# Minibinder designs against D,D-heptose 1,7-bisphosphate phosphatase

The target is D,D-heptose 1,7-bisphosphate phosphatase from Chitinophagaceae.

Target sequence: MDSSWTLFIDRDGVVNEEKKDDYIHKWEEFKFYEGAKEAFEIFSKKFGVIVMITNQRGVAKGLTQIGDLNHIHKNMKEEIVAAGGRIDNIYVCTEMESENRKPNPGMGLQAIKDFPAISLAKSIMIGNTLSDMKFGRNLGVAINIFLTTTQKEIVLPDQNIDVVFSDLISVARSISS

Starting binder sequence: MKLPYEELPEAVKELFRDGQFVRDKGGLEFLREVLEKAGADYTLTPYKDSKGREWVFVELVKR

Co-folded model of the target and the binder:
């Protein structure tokens, strides 16, 4: 990877631990996976554009306040930056049905408008669900990476999945020189 | 020169613990770049799933 490559990355189940049958409502509930901040430090050296693409159903359902979500993302970015990492933008879908809601590609299309340097032929999507993998296919991402952080019984091979990793730091270490 | 399995980076060993199925050129090129940079010895085996779809199964040589 080099500065011509783009990373599209999910939040929940990729960067932070999920809560069973619930959502992350407050910053105090947000817990980075082990090695996740280190992974962003590595990615920042390997990718020219790094964008987060996240569905936030809790906000859509009125269970999570948008101000609290903004606070979560502010603190998350600050900790990533403190670790030497970077996120160039965060795209959030707060609607139950929308062209912006993964697997629909709307947030990825907006990222391409915001960052003209993005080439989908040199791009990676990292997610932990088949919805993330379908998003990557619908957008036209070159490489779909699936993490087994939350769905350990995924049937393989799956035509929506290109490469399988156990966690985010494993991806980062595999591309680290 | 290929390195013995025992000398490979732990990240590479973990990535291929159960092998990797790849179908697309991009995924195969990604894995080959990882393996070649690590100096790993590996095999590429054709695989056809129950729906007749063709894959390449990538696994480390553990000698």
């Amino acid at each position: 990877m080099d500065s011509s490559w783009t990373l599209f990355i999910d939040r929940d189940g990729v960067v932070n631990e999920e809560k069973k049958d619930d959502y992350i409502h407050k910053w105090e509930e947000f817990k980075f996976y082990e090695g996740a901040k280190e992974a962003f430090e590595i990615f920042s050296k390997k990718f020219g554009v790094i964008v987060m693409i996240t569905n936030q159903r809790g906000v859509a359902k009125g269970l999570t306040q948008i101000g609290d979500l903004n606070h979560i993302h502010k603190n998350m970015k600050e900790e990533i930056v403190a670790a030497g990492g970077r996120i160039d933008n965060i795209y959030v879908c707060t609607e139950m049905e929308s062209e912006n809601r993964k697997p629909n590609p709307g947030m990825g299309l907006q990222a391409i408008k915001d960052f003209p340097a993005i080439s989908l032929a040199k791009s990676i999507m990292i997610g932990n669900t088949l919805s993330d993998m379908k998003f990557g296919r619908n957008l036209g991402v070159a490489i779909n990476i699936f993490l087994t952080t939350t769905q350990k019984e995924i049937v393989l091979p799956d035509q929506n999945i290109d490469v399988v990793f156990s966690d985010l730091i494993s991806v980062a270490r595999s591309i680290s020189s | 020169m290929k390195l013995p399995y025992e000398e490979l980076p732990e990240a590479v060993k973990e990535l291929f613990r159960d092998g990797q199925f790849v179908r697309d050129k991009g995924g195969l090129e990604f894995l080959r770049e990882v393996l070649e940079k690590a100096g790993a010895d590996y095999t590429l085996t054709p695989y056809k799933d129950s729906k007749g779809r063709e894959w390449v199964f990538v696994e480390l040589v553990k000698r």

However plausible they look, all structures and binding effects described here are computed predictions, and none has been measured.

1. Were the binder to carry F21Y, how would it fare relative to the starting design? Likely worse. F21, in the binder's first strand, rests against target P157, a common pairing of an aromatic ring with a proline. Tyrosine adds only a hydroxyl, yet this variant cannot be placed reliably on the target, so no new contacts explain the loss. The starting sequence remains the working design.

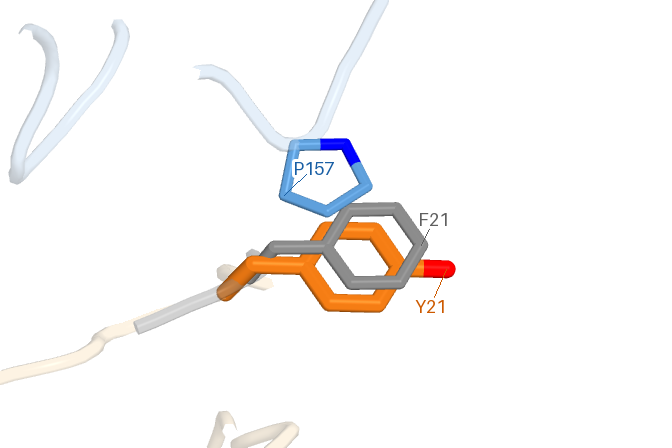
F21Y beside target P157, with the old side chain in gray, the new one in orange and the target in blue. In every panel, a dashed line is a polar contact in that particular model; some don't hold up in repeat predictions, and the text doesn't count them.

2. Does G26L compromise binding? Yes, predicted binding is weaker. G26, in the binder's second helix, only grazes target I143. Leucine could in principle offer that residue more nonpolar surface, but the binder no longer settles into a clear position. There may be too little room for so large a side chain. The working design keeps G26.

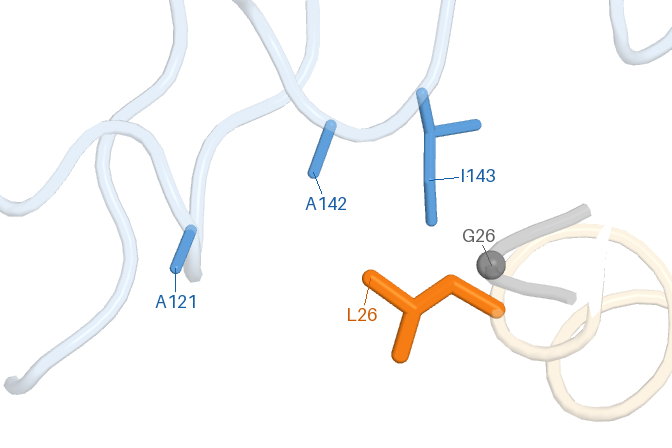
G26L with target A121, A142 and I143.

3. Is the binder improved by F21W? It appears not; predicted binding worsens. Tryptophan puts a larger, double ring where the binder's phenylalanine meets target P157, and the modelled complex becomes uncertain. Being aromatic is evidently not enough, and the ring's size or shape may matter too. The mutation is dropped.

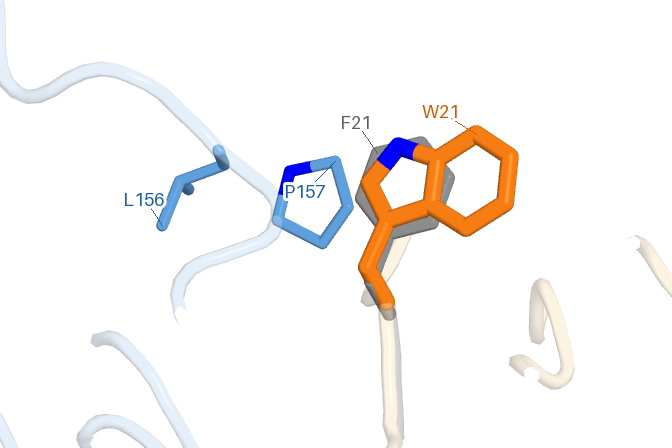
F21W with target L156 and P157.

4. What do G26P and G27A together do to the strength of the complex? They are predicted to strengthen it. In the binder's second helix, G26 only brushes target I143, and G27 lightly touches target I143, D162 and V163. Now P26 sits against I143 and A27 against D162, although binder D24 loses its salt bridge to target R137. Replacing flexible glycines with compact residues may both steady the helix and fill gaps, but neither mutation can be credited alone. Both enter the working design.

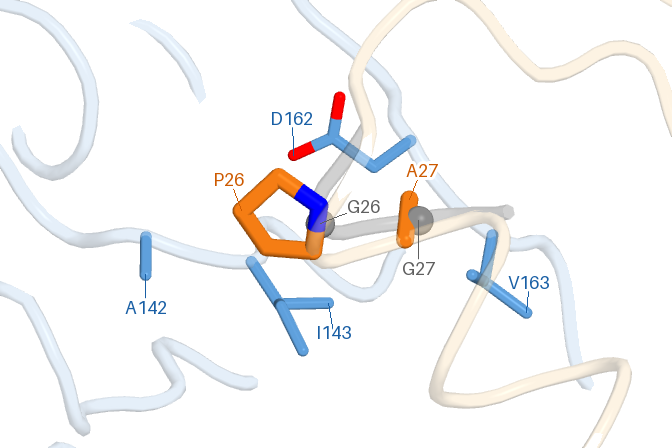
G26P and G27A with target A142, I143, D162 and V163.

5. How would a binder carrying R53T fare relative to the working design? Likely worse. R53, in the binder's third strand, both hydrogen-bonds to target Q159 and lies against it. Threonine keeps a hydrogen bond but loses the packing, which suggests that the surface of the long arginine side chain is useful here. R53 stays.

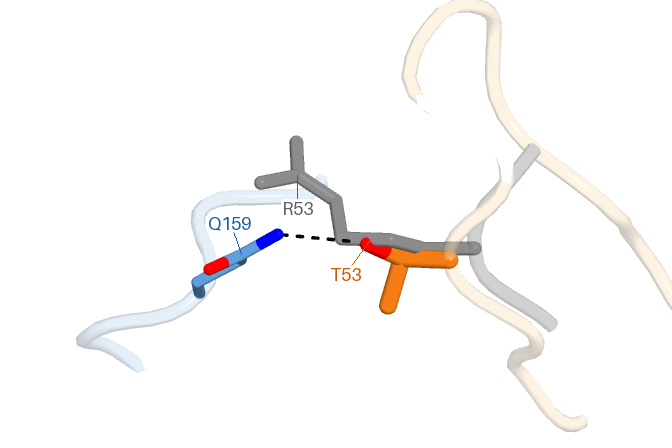
R53T with target Q159.

6. Do F21M and A27I compromise binding? Yes, severely, according to the prediction. In the working design, binder F21 lies against target L156 and P157, and binder A27 against target D162. The variant has no dependable bound arrangement. Methionine gives up the flat ring, while isoleucine brings a branched, nonpolar group into a spot that may be tight; either could be responsible. Neither is kept.

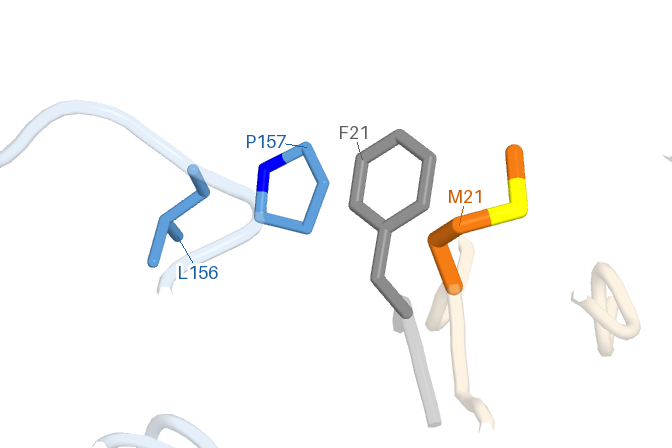
F21M with target L156 and P157.

7. Is the binder improved by P26Y? It appears not; computed binding is far worse. Binder P26 fits against target I143, and with tyrosine there the binder's position becomes uncertain. Taken with the leucine of design 2, this suggests that the site has little space for bulk. The working design retains proline.

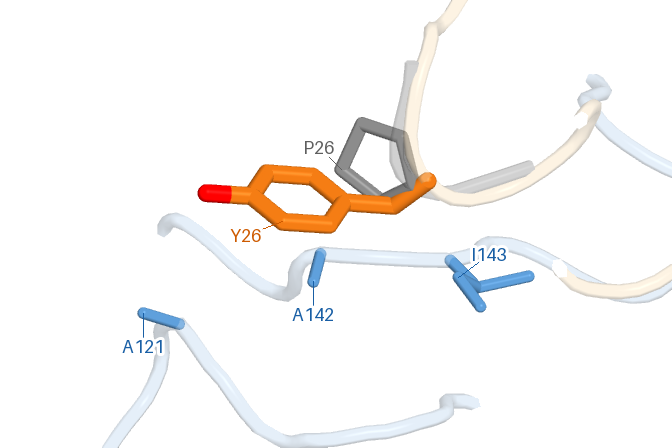
P26Y with target A121, A142 and I143.

8. What do F30A and V34E do to the strength of the complex? They are expected to weaken it greatly. From the binder's second helix, F30 reaches into a hydrophobic patch formed by target M1, I143, V163, F165 and I175, while V34 meets target S174. Alanine removes the ring from that patch, and glutamate adds a charge nearby. No reliable complex emerges, and the two effects cannot be separated. Both mutations are dropped.

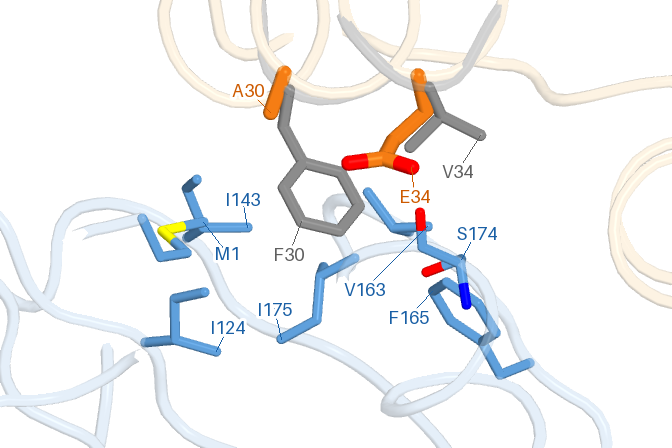
F30A and V34E, laid onto the earlier design's pose, with target M1, I124, I143, V163, F165, S174 and I175.

9. Were the binder to carry F30M and D49I, how would it compare with the working design? Likely far worse. Methionine is hydrophobic, but its flexible chain may fill the target's patch less well than the ring of binder F30. D49, in the binder's second strand, only skims target P157, though replacing it could affect the binder's own fold. The variant cannot be placed with confidence, and the blame stays unassigned. The working design is unchanged.

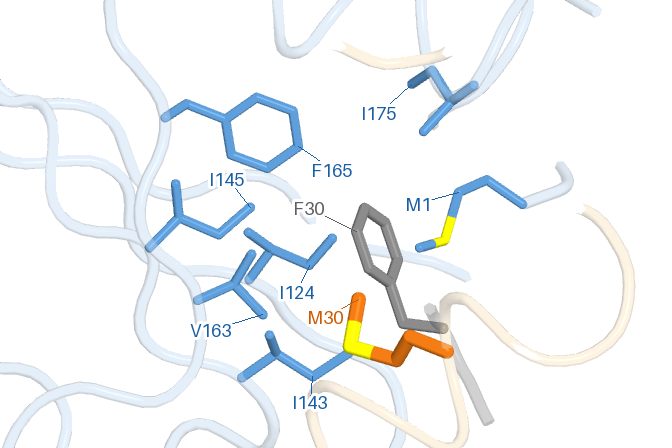
F30M, laid onto the earlier design's pose, with target M1, I124, I143, I145, V163, F165 and I175.

10. Does Q20I compromise binding? Yes, predicted binding falls sharply. Q20, in the binder's first strand, hydrogen-bonds to the backbone of V164 in a target strand. An isoleucine side chain cannot make that bond, and the variant finds no convincing fit. The glutamine amide probably helps anchor the binder by satisfying a polar backbone group. Q20 is retained.

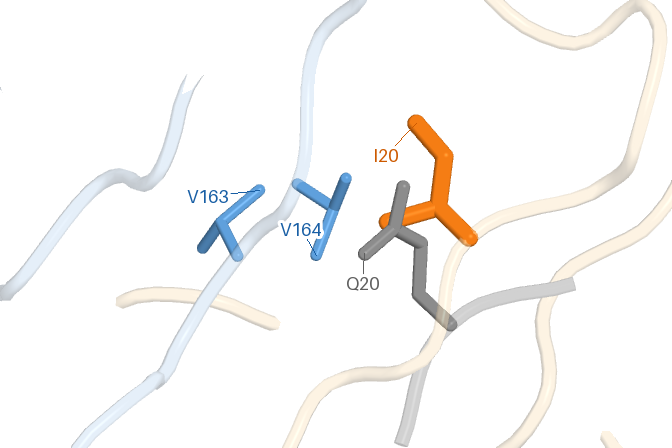
Q20I with target V163 and V164.

11. Is the binder improved by L15K and F30N? It appears not; modelled binding is much weaker. L15, in the binder's first helix, leans on target F165, part of the same hydrophobic patch that binder F30 occupies. The mutations present a charge and a polar amide to this surface, and the bound arrangement becomes unclear. Burying either group is probably costly, though their separate effects are unknown. Neither is carried forward.

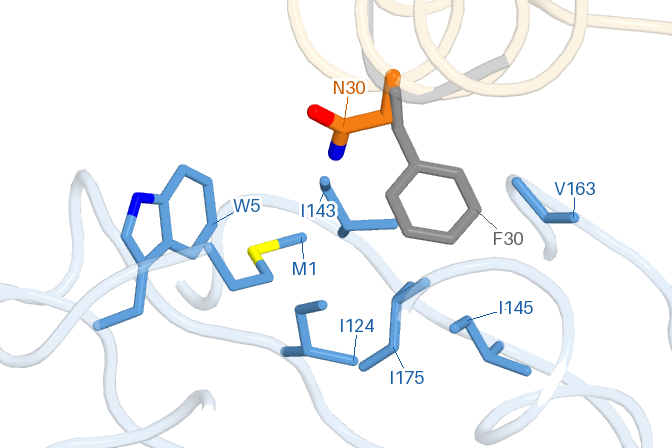
F30N, laid onto the earlier design's pose, with target M1, W5, I124, I143, I145, V163 and I175.

12. What does F21Y do to the strength of the complex, now that the binder carries P26 and A27? It is predicted to strengthen it. Binder Y21 lies against target L156 and P157 just as F21 does, while binder R53 loses its hydrogen bond to target Q159, so the contacts do not explain the gain. The same mutation fares worse in design 1, which differs only at positions 26 and 27. Those residues may seat the binder in a way that accommodates the hydroxyl. Y21 joins the working design.

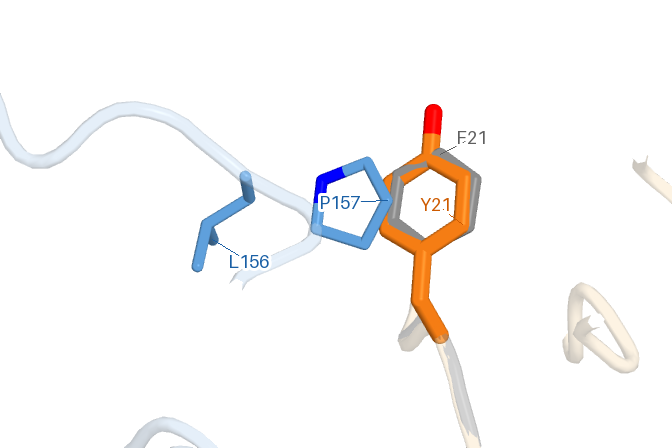
F21Y with target L156 and P157.

13. How would the binder fare with Q20M, relative to the working design? Likely far worse. Methionine is unbranched and close to glutamine in length, but lacks the amide that bonds to the backbone of target V164. As with isoleucine, no trustworthy complex results. Two differently shaped nonpolar replacements now point to the hydrogen bond as the likely requirement. Q20 stays.

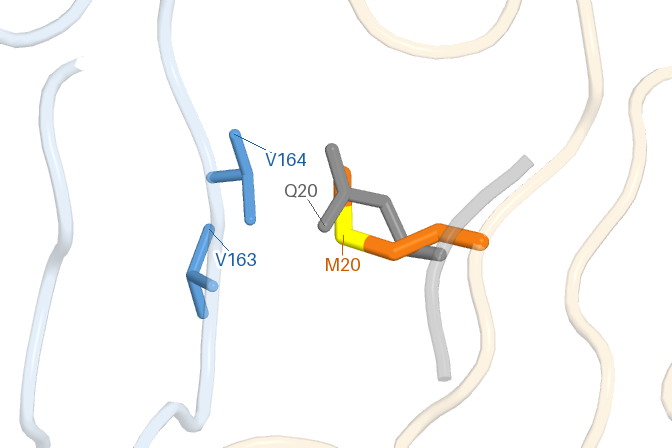
Q20M with target V163 and V164.

14. Does Y21W compromise binding? Yes, binding is expected to weaken. Tryptophan still meets target L156 and P157, and binder R53 regains its hydrogen bond to target Q159. However, Y47 in the binder's second strand loses its contact with target P157. The larger ring may keep its own contacts at the expense of a neighbour's. The working design keeps Y21.

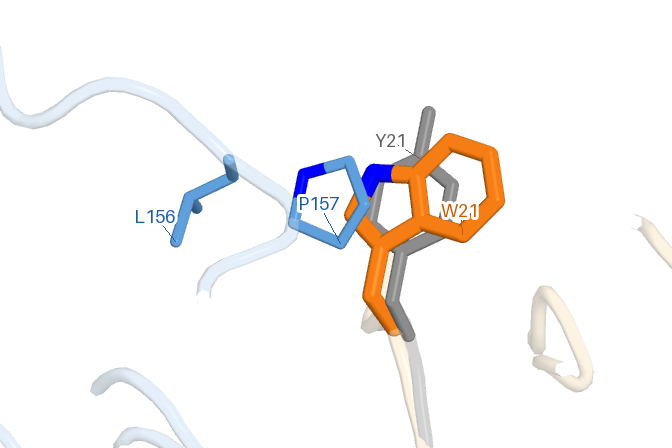
Y21W with target L156 and P157.

15. Is the binder improved by Y21L? It appears not; predicted binding is far weaker. Leucine still touches target P157 but no longer reaches target L156. A flat six-membered ring seems to cover this target loop better than a shorter, branched side chain does. The mutation is set aside.

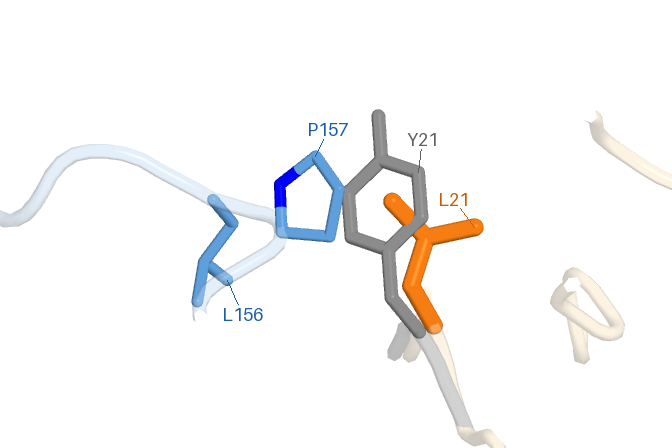
Y21L with target L156 and P157.

16. What does D24Y do to the strength of the complex? It strengthens it, by prediction. D24, in a binder loop, has already lost its salt bridge to target R137 and sits near the like charge of target D162. Tyrosine removes that negative charge and lies against R137. Relief of repulsion and the pairing of an aromatic ring with arginine may both contribute. Y24 enters the working design.

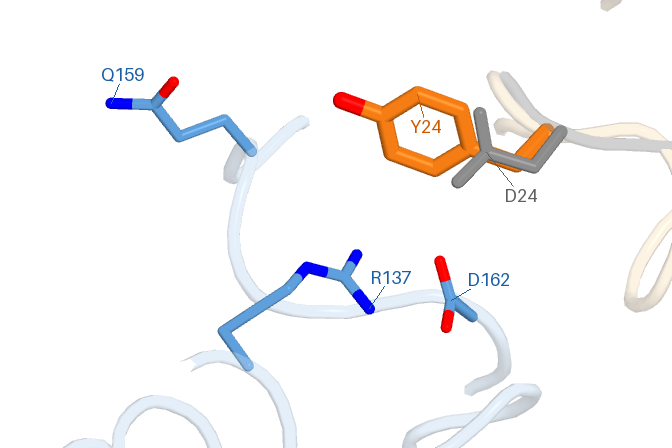
D24Y with target R137, Q159 and D162.

17. Were the binder to carry P26T and V34K, how would it fare relative to the working design? Likely far worse. Binder P26 touches target A142 and I143, whereas threonine reaches only I143. Binder K34 keeps valine's contact with target S174, and binder F30 gains one with target V163. Losing proline's rigidity and fit, or placing a charge beside the hydrophobic patch, could explain the drop, but neither is tested alone. Both mutations are dropped.

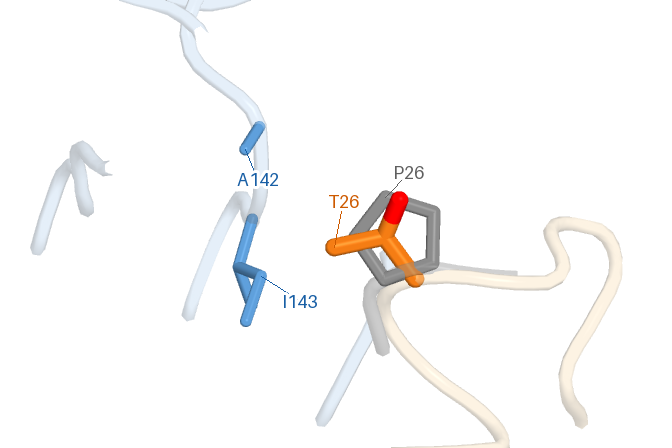
P26T with target A142 and I143.

The best binder overall is design 16, which carries F21Y, D24Y, G26P and G27A. It is predicted to bind far better than the starting design, and its interface is modelled with confidence.

Final binder sequence: MKLPYEELPEAVKELFRDGQYVRYKPALEFLREVLEKAGADYTLTPYKDSKGREWVFVELVKR

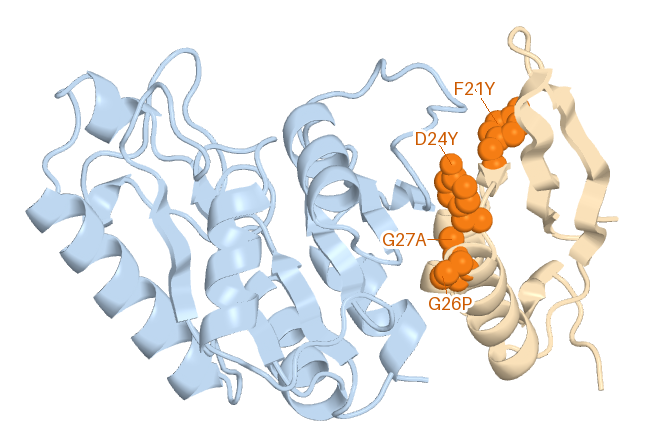
The whole final complex, with the target in pale blue, the binder in pale orange and the side chains that differ from the start as orange spheres.

Against this target, the predictions favor nonpolar cover for the hydrophobic patch: binder F30 against target M1, I143, F165 and I175, flanked by binder L15 on target F165, L31 on target V163 and V34 on target S174. Beside these, they favor compact residues at binder positions 26 and 27, with proline and alanine the best pair tried, and a glutamine at position 20 to hydrogen-bond to the backbone of target V164.

Along the target loop from L156 to Q159, the favored binder presents the rings of Y21, Y47 and W55 and the long side chain of R53. Position 21 does best with a single aromatic ring, and tyrosine leads phenylalanine once P26 and A27 are present. At binder position 24, a tyrosine against target R137 is preferred to a negative charge near target D162.

The predictions argue against nonpolar replacements for binder Q20, tryptophan or leucine at 21, bulky residues at 26 and threonine at 53. They also disfavor removing the ring at 30 or adding charge at 15 or 34, although that evidence comes only from paired mutations.